Interviewer: The target is Rof, a transcriptional antiterminator from Pseudomonadota: MIAGGAYQPIACAQHERLEFAVLRRIPLWLHYLAEDGQEHEASVMPLDVQTRQSGEWLVMRYADGSTGELRLDHLQYFEERPSAGGSDKI

The starting binder is a nanobody, numbered sequentially along its chain: QVQLQESGGGLVQAGGSLRLSCAASGSPSSFKVMGWYRQAPGKEREFVAAIARSGTTDYADSVKGRFTISRDNAKNTVYLQMNSLKPEDTAVYYCAVLSYFSYIPVYWGQGTQVTVSS

Here is the predicted structure of the unmutated complex.
Amino acid sequence: MIAGGAYQPIACAQHERLEFAVLRRIPLWLHYLAEDGQEHEASVMPLDVQTRQSGEWLVMRYADGSTGELRLDHLQYFEERPSAGGSDKI
Amino acid sequence: QVQLQESGGGLVQAGGSLRLSCAASGSPSSFKVMGWYRQAPGKEREFVAAIARSGTTDYADSVKGRFTISRDNAKNTVYLQMNSLKPEDTAVYYCAVLSYFSYIPVYWGQGTQVTVSS
Repeated sequence: MIAGGAYQPIACAQHERLEFAVLRRIPLWLHYLAEDGQEHEASVMPLDVQTRQSGEWLVMRYADGSTGELRLDHLQYFEERPSAGGSDKI
Repeated sequence: QVQLQESGGGLVQAGGSLRLSCAASGSPSSFKVMGWYRQAPGKEREFVAAIARSGTTDYADSVKGRFTISRDNAKNTVYLQMNSLKPEDTAVYYCAVLSYFSYIPVYWGQGTQVTVSS
């Protein structure tokens, strides 16, 4: 239901974790269900968390420099992966 | 366009306290997370503390137990109470906020100097 249907909100605490990661500039490791129906993993820099008519979205940058967007109910798991030597650096 | 104004910096002896404030322009409730960074001479800017609208806080390890962040959502203002200050806390402190505006999600203040003498 979640993967292709109406948006199902995620827990507020998880939404807050993502917002903190944006402000702190902490890379995330994600496990998500892509539009092709396949599960994917990626390391991303979170850029914003947005509320839209279609649901709540993570805006992010992939390791290759490209940007993407992920509806939060397609995010199966994520983990903060701060860089060594200096958290919150650019 | 959001404007951020920090205040409360200054010179203080080691072991002393300071309270920083940062007032953000704009409509009330426009900021998801508010926080503080600092930059010491010759170093990169580092995270200090952040607070969500709910009151949930996050702190850098180097300041836990000594610094307390708080916010007043009605005033779009974030505070940093700094106790037990050390010379290593000497830096320019910057306010930072995550807004609901999608075109520029994060805004930064101009900074306020904190100097801790031994």

How does it sit?

Designer: Every structure and outcome here is a computed estimate, plausible but unmeasured. The binder's Val33, Ala50, Ala52 and Leu98 cover a target helix bearing Glu19, Phe20, Val22 and Leu23. Its Ser54 and Thr56 hydrogen-bond to that helix's Glu16, and its Asp58 pairs with Arg24. Binder Lys32 and Pro105 reach Asp48 on a target strand, while the framework meets the target's tail.

Interviewer: Each round makes swaps in the parent, the best binder so far. With phenylalanine in place of Ile51 and proline in place of Thr56, does it bind more or less avidly?

Designer: Far less, the prediction says, with no reliable pose. In CDR2, Ile51 only grazes the target's Phe20, but Thr56 rests against it and bonds to Glu16. Proline lacks threonine's hydroxyl and constrains the backbone, which may contribute.

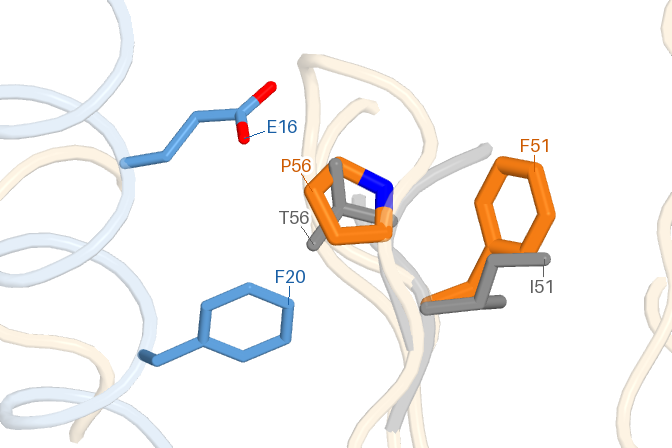
Phe51 and Pro56 overlaid on the parent's pose near target Glu16 and Phe20, with old side chains gray, new ones orange and target residues blue. Each close-up shows one of several predicted models, with close polar atoms joined by dashes; the description keeps to bonds found in a majority of the models.

Interviewer: True or false: asparagine in place of Ala52, with tyrosine in place of Asp58, would outperform the parent.

Designer: False; it is predicted to fall far behind, without a credible pose. Both original residues lie against the target's Phe20. Tyrosine adds bulk there and forfeits the salt bridge to Arg24, though either swap could be responsible.

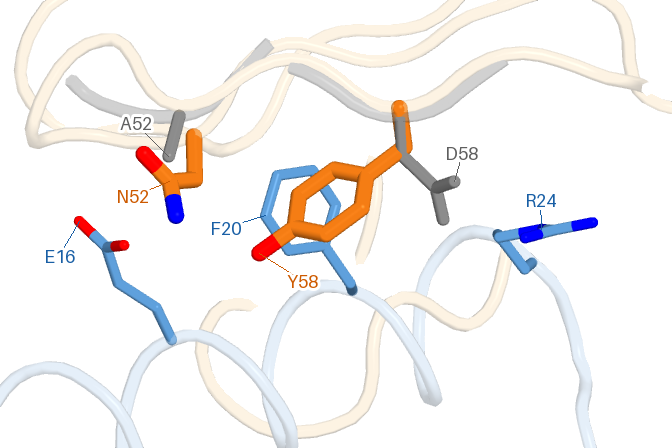
Asn52 and Tyr58 overlaid on the parent's pose near target Glu16, Phe20 and Arg24.

Interviewer: True or false: serine in place of Tyr100 and lysine in place of Ser102 change binding very little.

Designer: False; predicted binding improves, and this becomes the parent. The contacts don't explain why. In CDR3, neither residue at 100 holds the target steadily, and both at 102 merely brush its Asp48 and Gln50.

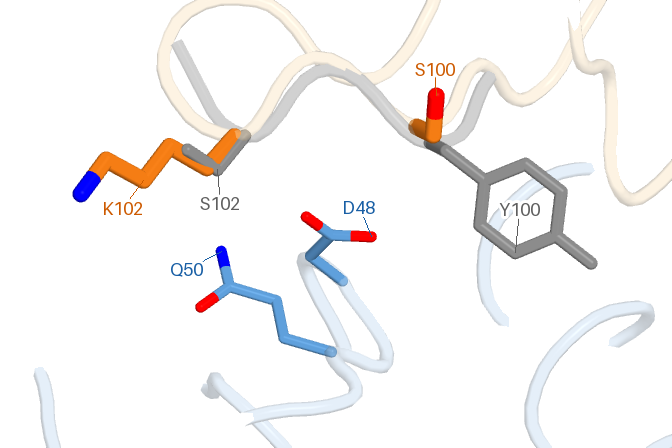
Ser100 and Lys102 near target Asp48 and Gln50.

Interviewer: What about tyrosine in place of Leu98 and glycine in place of Phe101: more or less avid?

Designer: More avid in the model, so both carry forward. Tyr98 keeps leucine's packing on the target's Glu19 and Val22, and adds hydrogen bonds to Asp48 and the Val49 backbone. Phe101 had no stable contact, whereas Gly101's backbone bonds to Asp48, as Ser100 now does. Binder Lys32 shifts its salt bridge from Asp48 to Glu19. The new network probably helps, but the swaps share the credit.

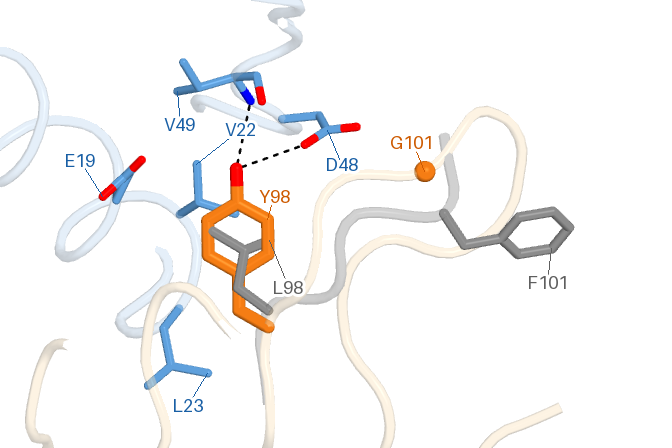
Tyr98 and Gly101 with target Glu19, Val22, Leu23, Asp48 and Val49.

Interviewer: True or false: leucine in place of Tyr98 and arginine in place of Gly101 would beat the parent.

Designer: False; the prediction is much worse and yields no dependable pose. Leucine cannot make tyrosine's side-chain hydrogen bonds. Still, earlier designs docked with leucine, so arginine may also disturb the loop beside the target's Asp48.

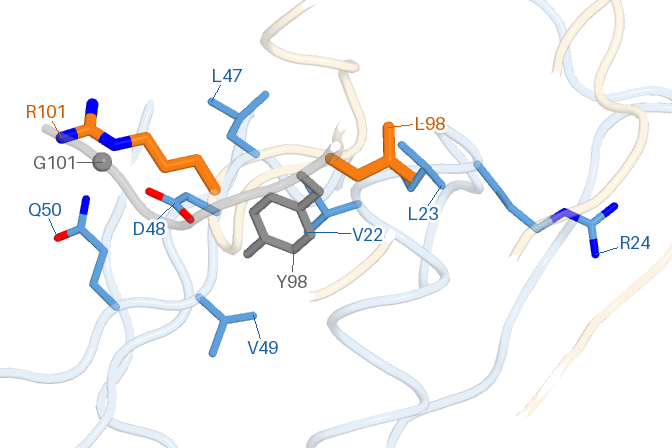
Leu98 and Arg101 overlaid on the parent's pose near target Val22, Asp48 and Val49.

Interviewer: True or false: glutamate in place of Asp58, leucine in place of Ser100 and methionine in place of Val106 make little difference.

Designer: False; modelled binding deteriorates. Glu58 keeps the salt bridge to the target's Arg24, and Met106 gains packing on Leu23. But Leu100 loses serine's bonds to Asp48 and Val49, and Gly101's bond goes too, a plausible cause.

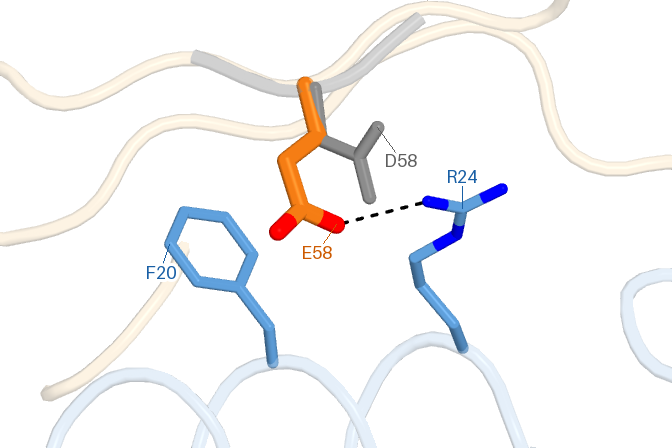
Glu58 beside target Phe20 and Arg24.

Interviewer: With asparagine in place of Val33 and histidine in place of Pro105, is binding more or less avid?

Designer: Much less, by prediction, and the pose is uncertain. Val33 in CDR1 nestles against the target's Glu19, Phe20 and Leu23, a largely greasy patch that probably disfavors a polar amide. Pro105's contact with Asp48 is at stake too.

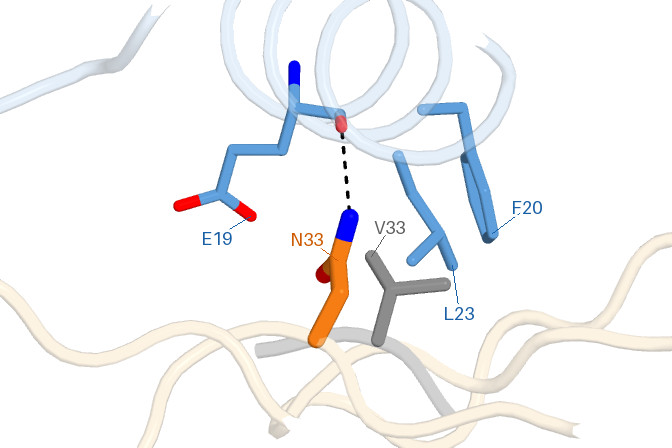
Asn33 with target Glu19, Phe20 and Leu23.

Interviewer: True or false: arginines in place of Tyr98 and Ser100 would outperform the parent.

Designer: False; they are expected to do far worse, with no convincing pose. Positive charge sounds attractive beside the target's Asp48, but these long side chains may be unable to reproduce the close hydrogen bonds of tyrosine and serine.

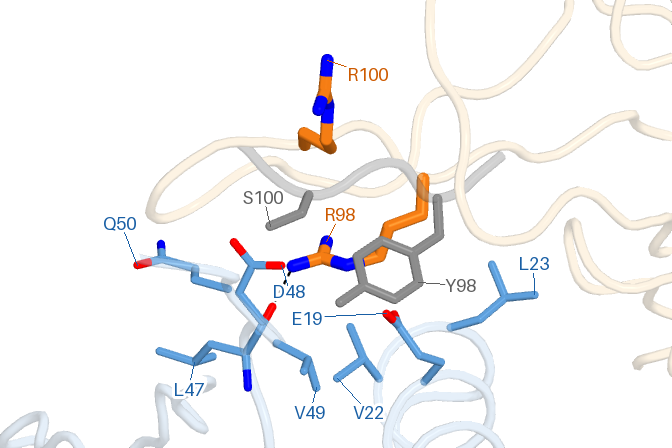
Arg98 and Arg100 near target Glu19, Asp48 and Val49.

Interviewer: True or false: threonine in place of Ala52, glutamine in place of Asp58 and tyrosine in place of Pro105 barely alter binding.

Designer: False; computed binding improves, giving a new parent. Thr52 keeps alanine's packing and adds a hydrogen bond to the target's Glu16. Gln58 stays on Phe20 and hydrogen-bonds to Arg24, so that salt bridge looks dispensable. Tyr105 covers Leu47 as well as Asp48. No swap can be credited alone.

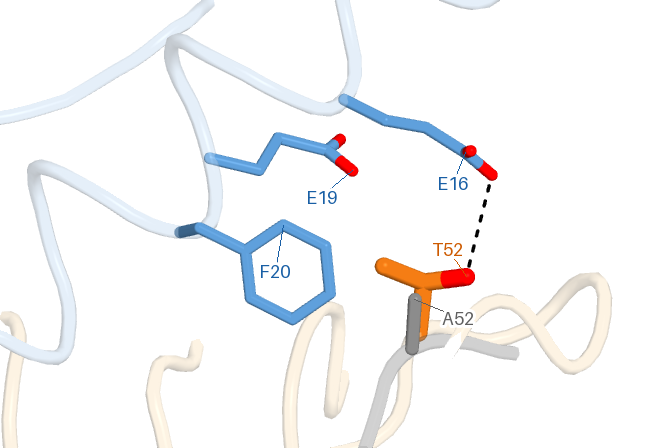
Thr52 with target Glu16, Glu19 and Phe20.

Interviewer: More or less avid with proline in place of Tyr103 and isoleucine in place of Val106?

Designer: Apparently neither; predicted binding is about level, so the parent stays. Position 103 has no lasting target contact either way. Ile106 keeps valine's contact with the target's Leu23 but loses Val22.

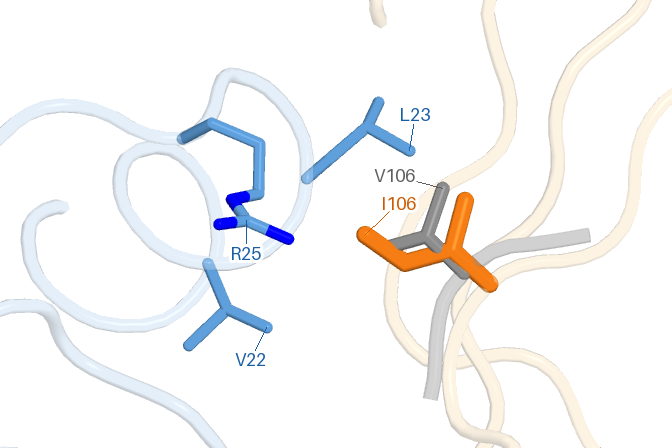
Ile106 near target Val22, Leu23 and Arg25.

Interviewer: True or false: isoleucine in place of Phe31 and alanine in place of Thr57 would beat the parent.

Designer: False; the model has them roughly tied. Neither residue at 31 engages the target, and both at 57 only skim its Phe20.

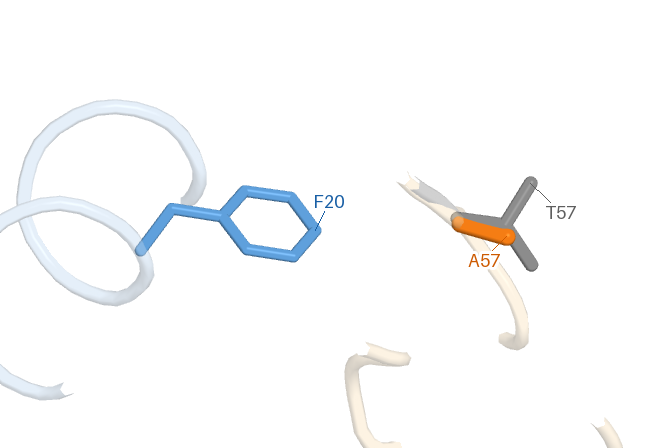
Ala57 near target Phe20.

Interviewer: True or false: those two swaps plus proline in place of Tyr103 change binding very little.

Designer: True, as predicted. All three remain peripheral. Elsewhere, binder Lys32 gains a salt bridge to the target's Glu19 and framework contacts with the target's Ile90 lapse, without evident net effect.

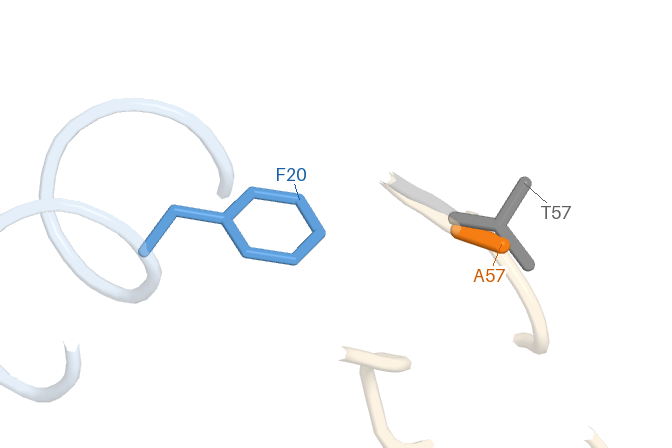
Ala57 from the triple swap, near target Phe20.

Interviewer: Take tryptophan in place of Thr52, glutamate in place of Ser100 and tyrosine in place of Val106. More or less avid?

Designer: Far less in the prediction, which finds no trustworthy pose. Tryptophan may crowd the target's Glu16 and Phe20, glutamate may repel its Asp48, and tyrosine may be too large against Val22 and Leu23.

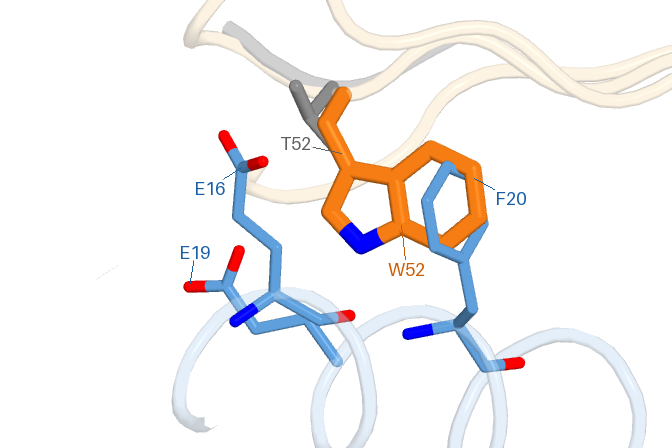
Trp52 overlaid on the parent's pose near target Glu16, Glu19 and Phe20.

Interviewer: True or false: glycine in place of Ser54, arginine in place of Tyr98 and aspartate in place of Ser100 would outperform the parent.

Designer: False; modelled binding is far poorer and the pose unresolved. The swaps remove a hydroxyl bonded to the target's Glu16, replace the ring linking its helix and strand, and put an acid beside its Asp48. Any could matter.

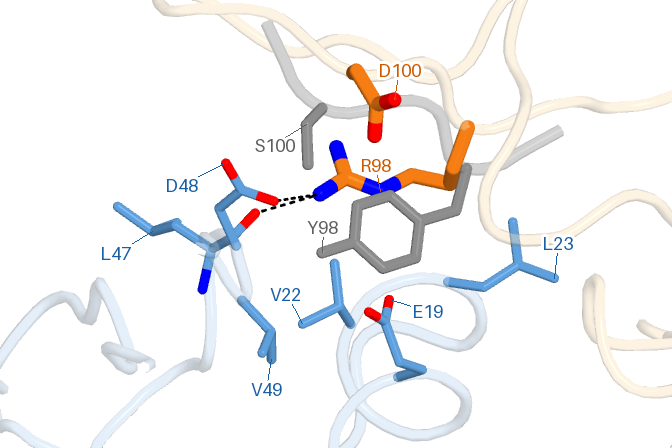
Arg98 and Asp100 near target Glu19, Asp48 and Val49.

Interviewer: True or false: histidine in place of Gly35 and valine in place of Thr56 have little effect.

Designer: False; predicted binding deteriorates sharply, leaving no firm pose. Valine has threonine's shape but cannot hydrogen-bond to the target's Glu16. Gly35 just touches Leu23, where histidine may lack room.

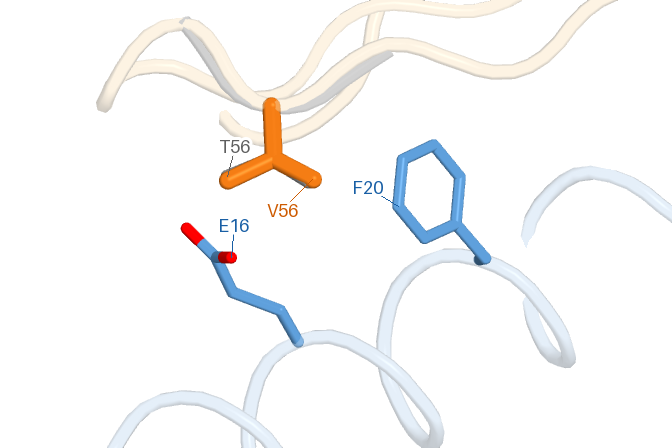
Val56 overlaid on the parent's pose near target Glu16 and Phe20.

Interviewer: And asparagine in place of Thr56, with histidine in place of Tyr105: more or less avid?

Designer: Neither, by prediction, and the parent stands. Asn56 preserves the bond to the target's Glu16 and the packing on Phe20, suggesting that hydrogen bonding matters here. His105 trades packing on Leu47 for bonds to that residue's backbone and to Asp48. Its tolerance also points suspicion at Asn33 in the earlier pairing.

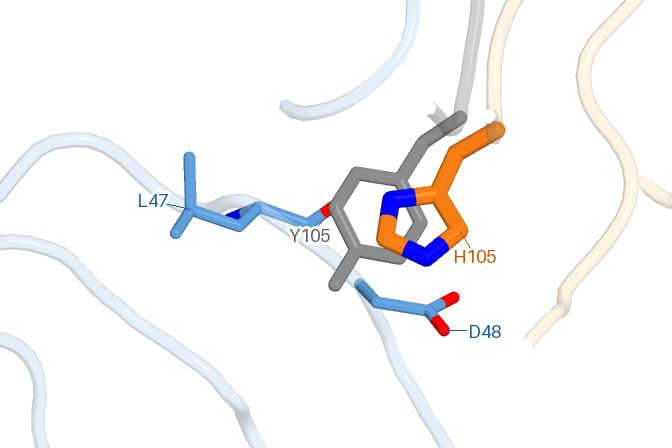
His105 with target Leu47 and Asp48.

Interviewer: True or false: phenylalanine in place of Ile51, tyrosine in place of Thr57 and histidine in place of Tyr98 would beat the parent.

Designer: False; it is computed to trail badly, with no settled pose. Histidine may be too short for tyrosine's bonds to the target's Asp48 and Val49. The other swaps barely involve the interface, though their bulk could distort CDR2.

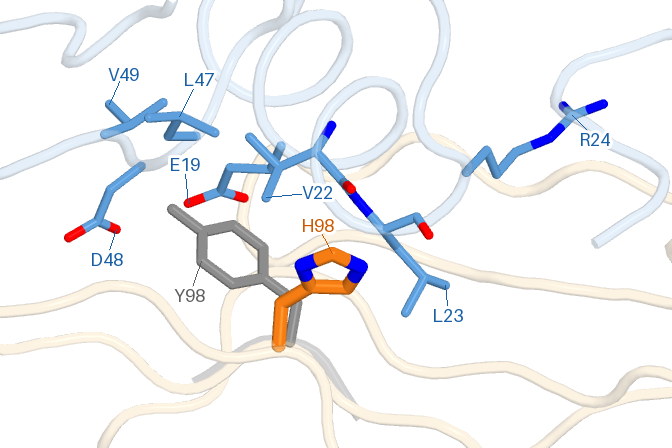
His98 overlaid on the parent's pose near target Glu19, Val22, Asp48 and Val49.

Interviewer: True or false: threonine in place of Pro28, alanine in place of Thr57 and isoleucine in place of Val106 change little.

Designer: True, according to the model. Position 28 stays off the interface, 57 remains marginal, and Ile106 again holds the target's Leu23 without Val22.

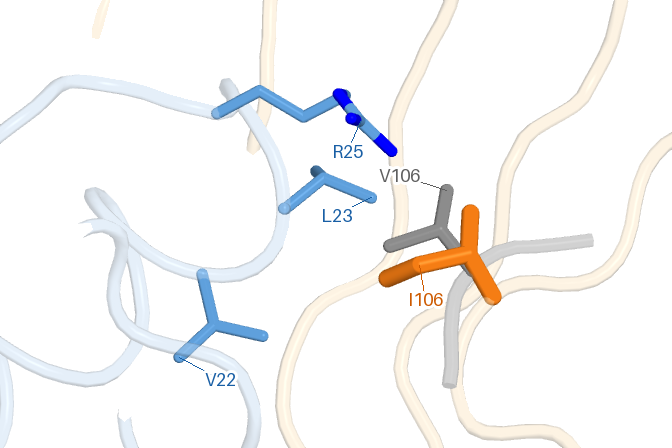
Ile106 near target Val22, Leu23 and Arg25.

Interviewer: More or less avid with valine in place of Ser100 and asparagine in place of Gly101?

Designer: Less avid, the prediction suggests. Val100 loses serine's bond to the target's Asp48, and Asn101 loses glycine's faint contact. Binder Lys32 pairs with Asp48, apparently without compensating.

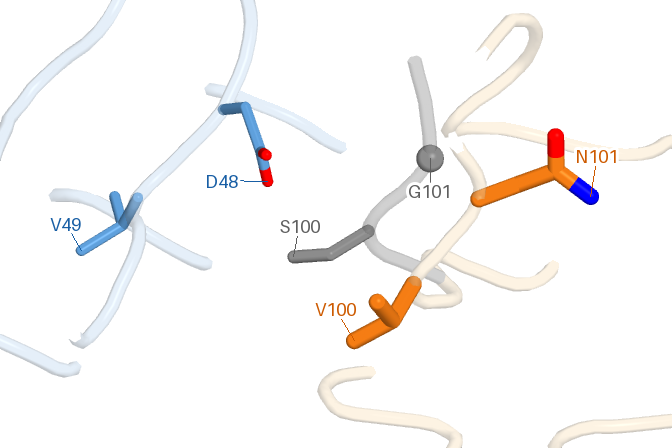
Val100 and Asn101 near target Asp48 and Val49.

Interviewer: Which design comes out best?

Designer: The parent carrying Thr52, Gln58, Tyr98, Ser100, Gly101, Lys102 and Tyr105. It has a confidently modelled interface and is predicted to bind far better than the start: QVQLQESGGGLVQAGGSLRLSCAASGSPSSFKVMGWYRQAPGKEREFVAAITRSGTTQYADSVKGRFTISRDNAKNTVYLQMNSLKPEDTAVYYCAVYSSGKYIYVYWGQGTQVTVSS

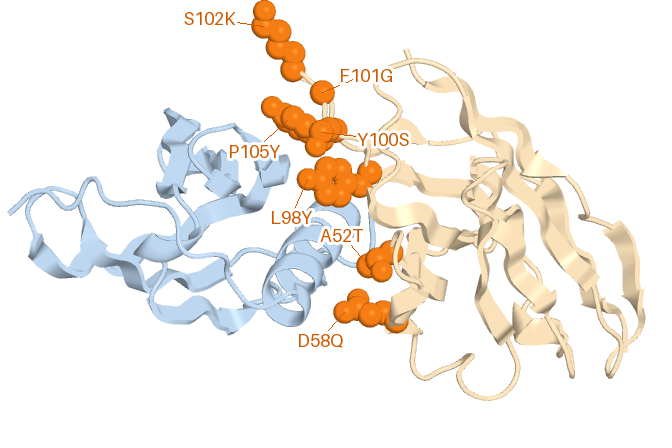
The final complex, target pale blue and binder pale orange, with side chains that differ from the start as orange spheres.

Interviewer: So what does this target want from a binder?

Designer: The predictions favor compact, nonpolar side chains against its helix: Val33 and Ala50 at the target's Phe20, and valine or isoleucine at 106 for its Leu23. Its Glu16 suits small hydrogen-bond donors at binder positions 52, 54 and 56, and its Arg24 accepts neutral Gln58. Binder Tyr98 spans helix and strand, with Ser100, neighboring Gly101, and tyrosine or histidine at 105 gathered around the target's Asp48.

They disfavor replacing Tyr98, charged or greasy residues at 100, losing the donor at 56, and large rings in CDR2, while 28, 31 and 103 look permissive. Because swaps always come in groups, each of these preferences is an inference.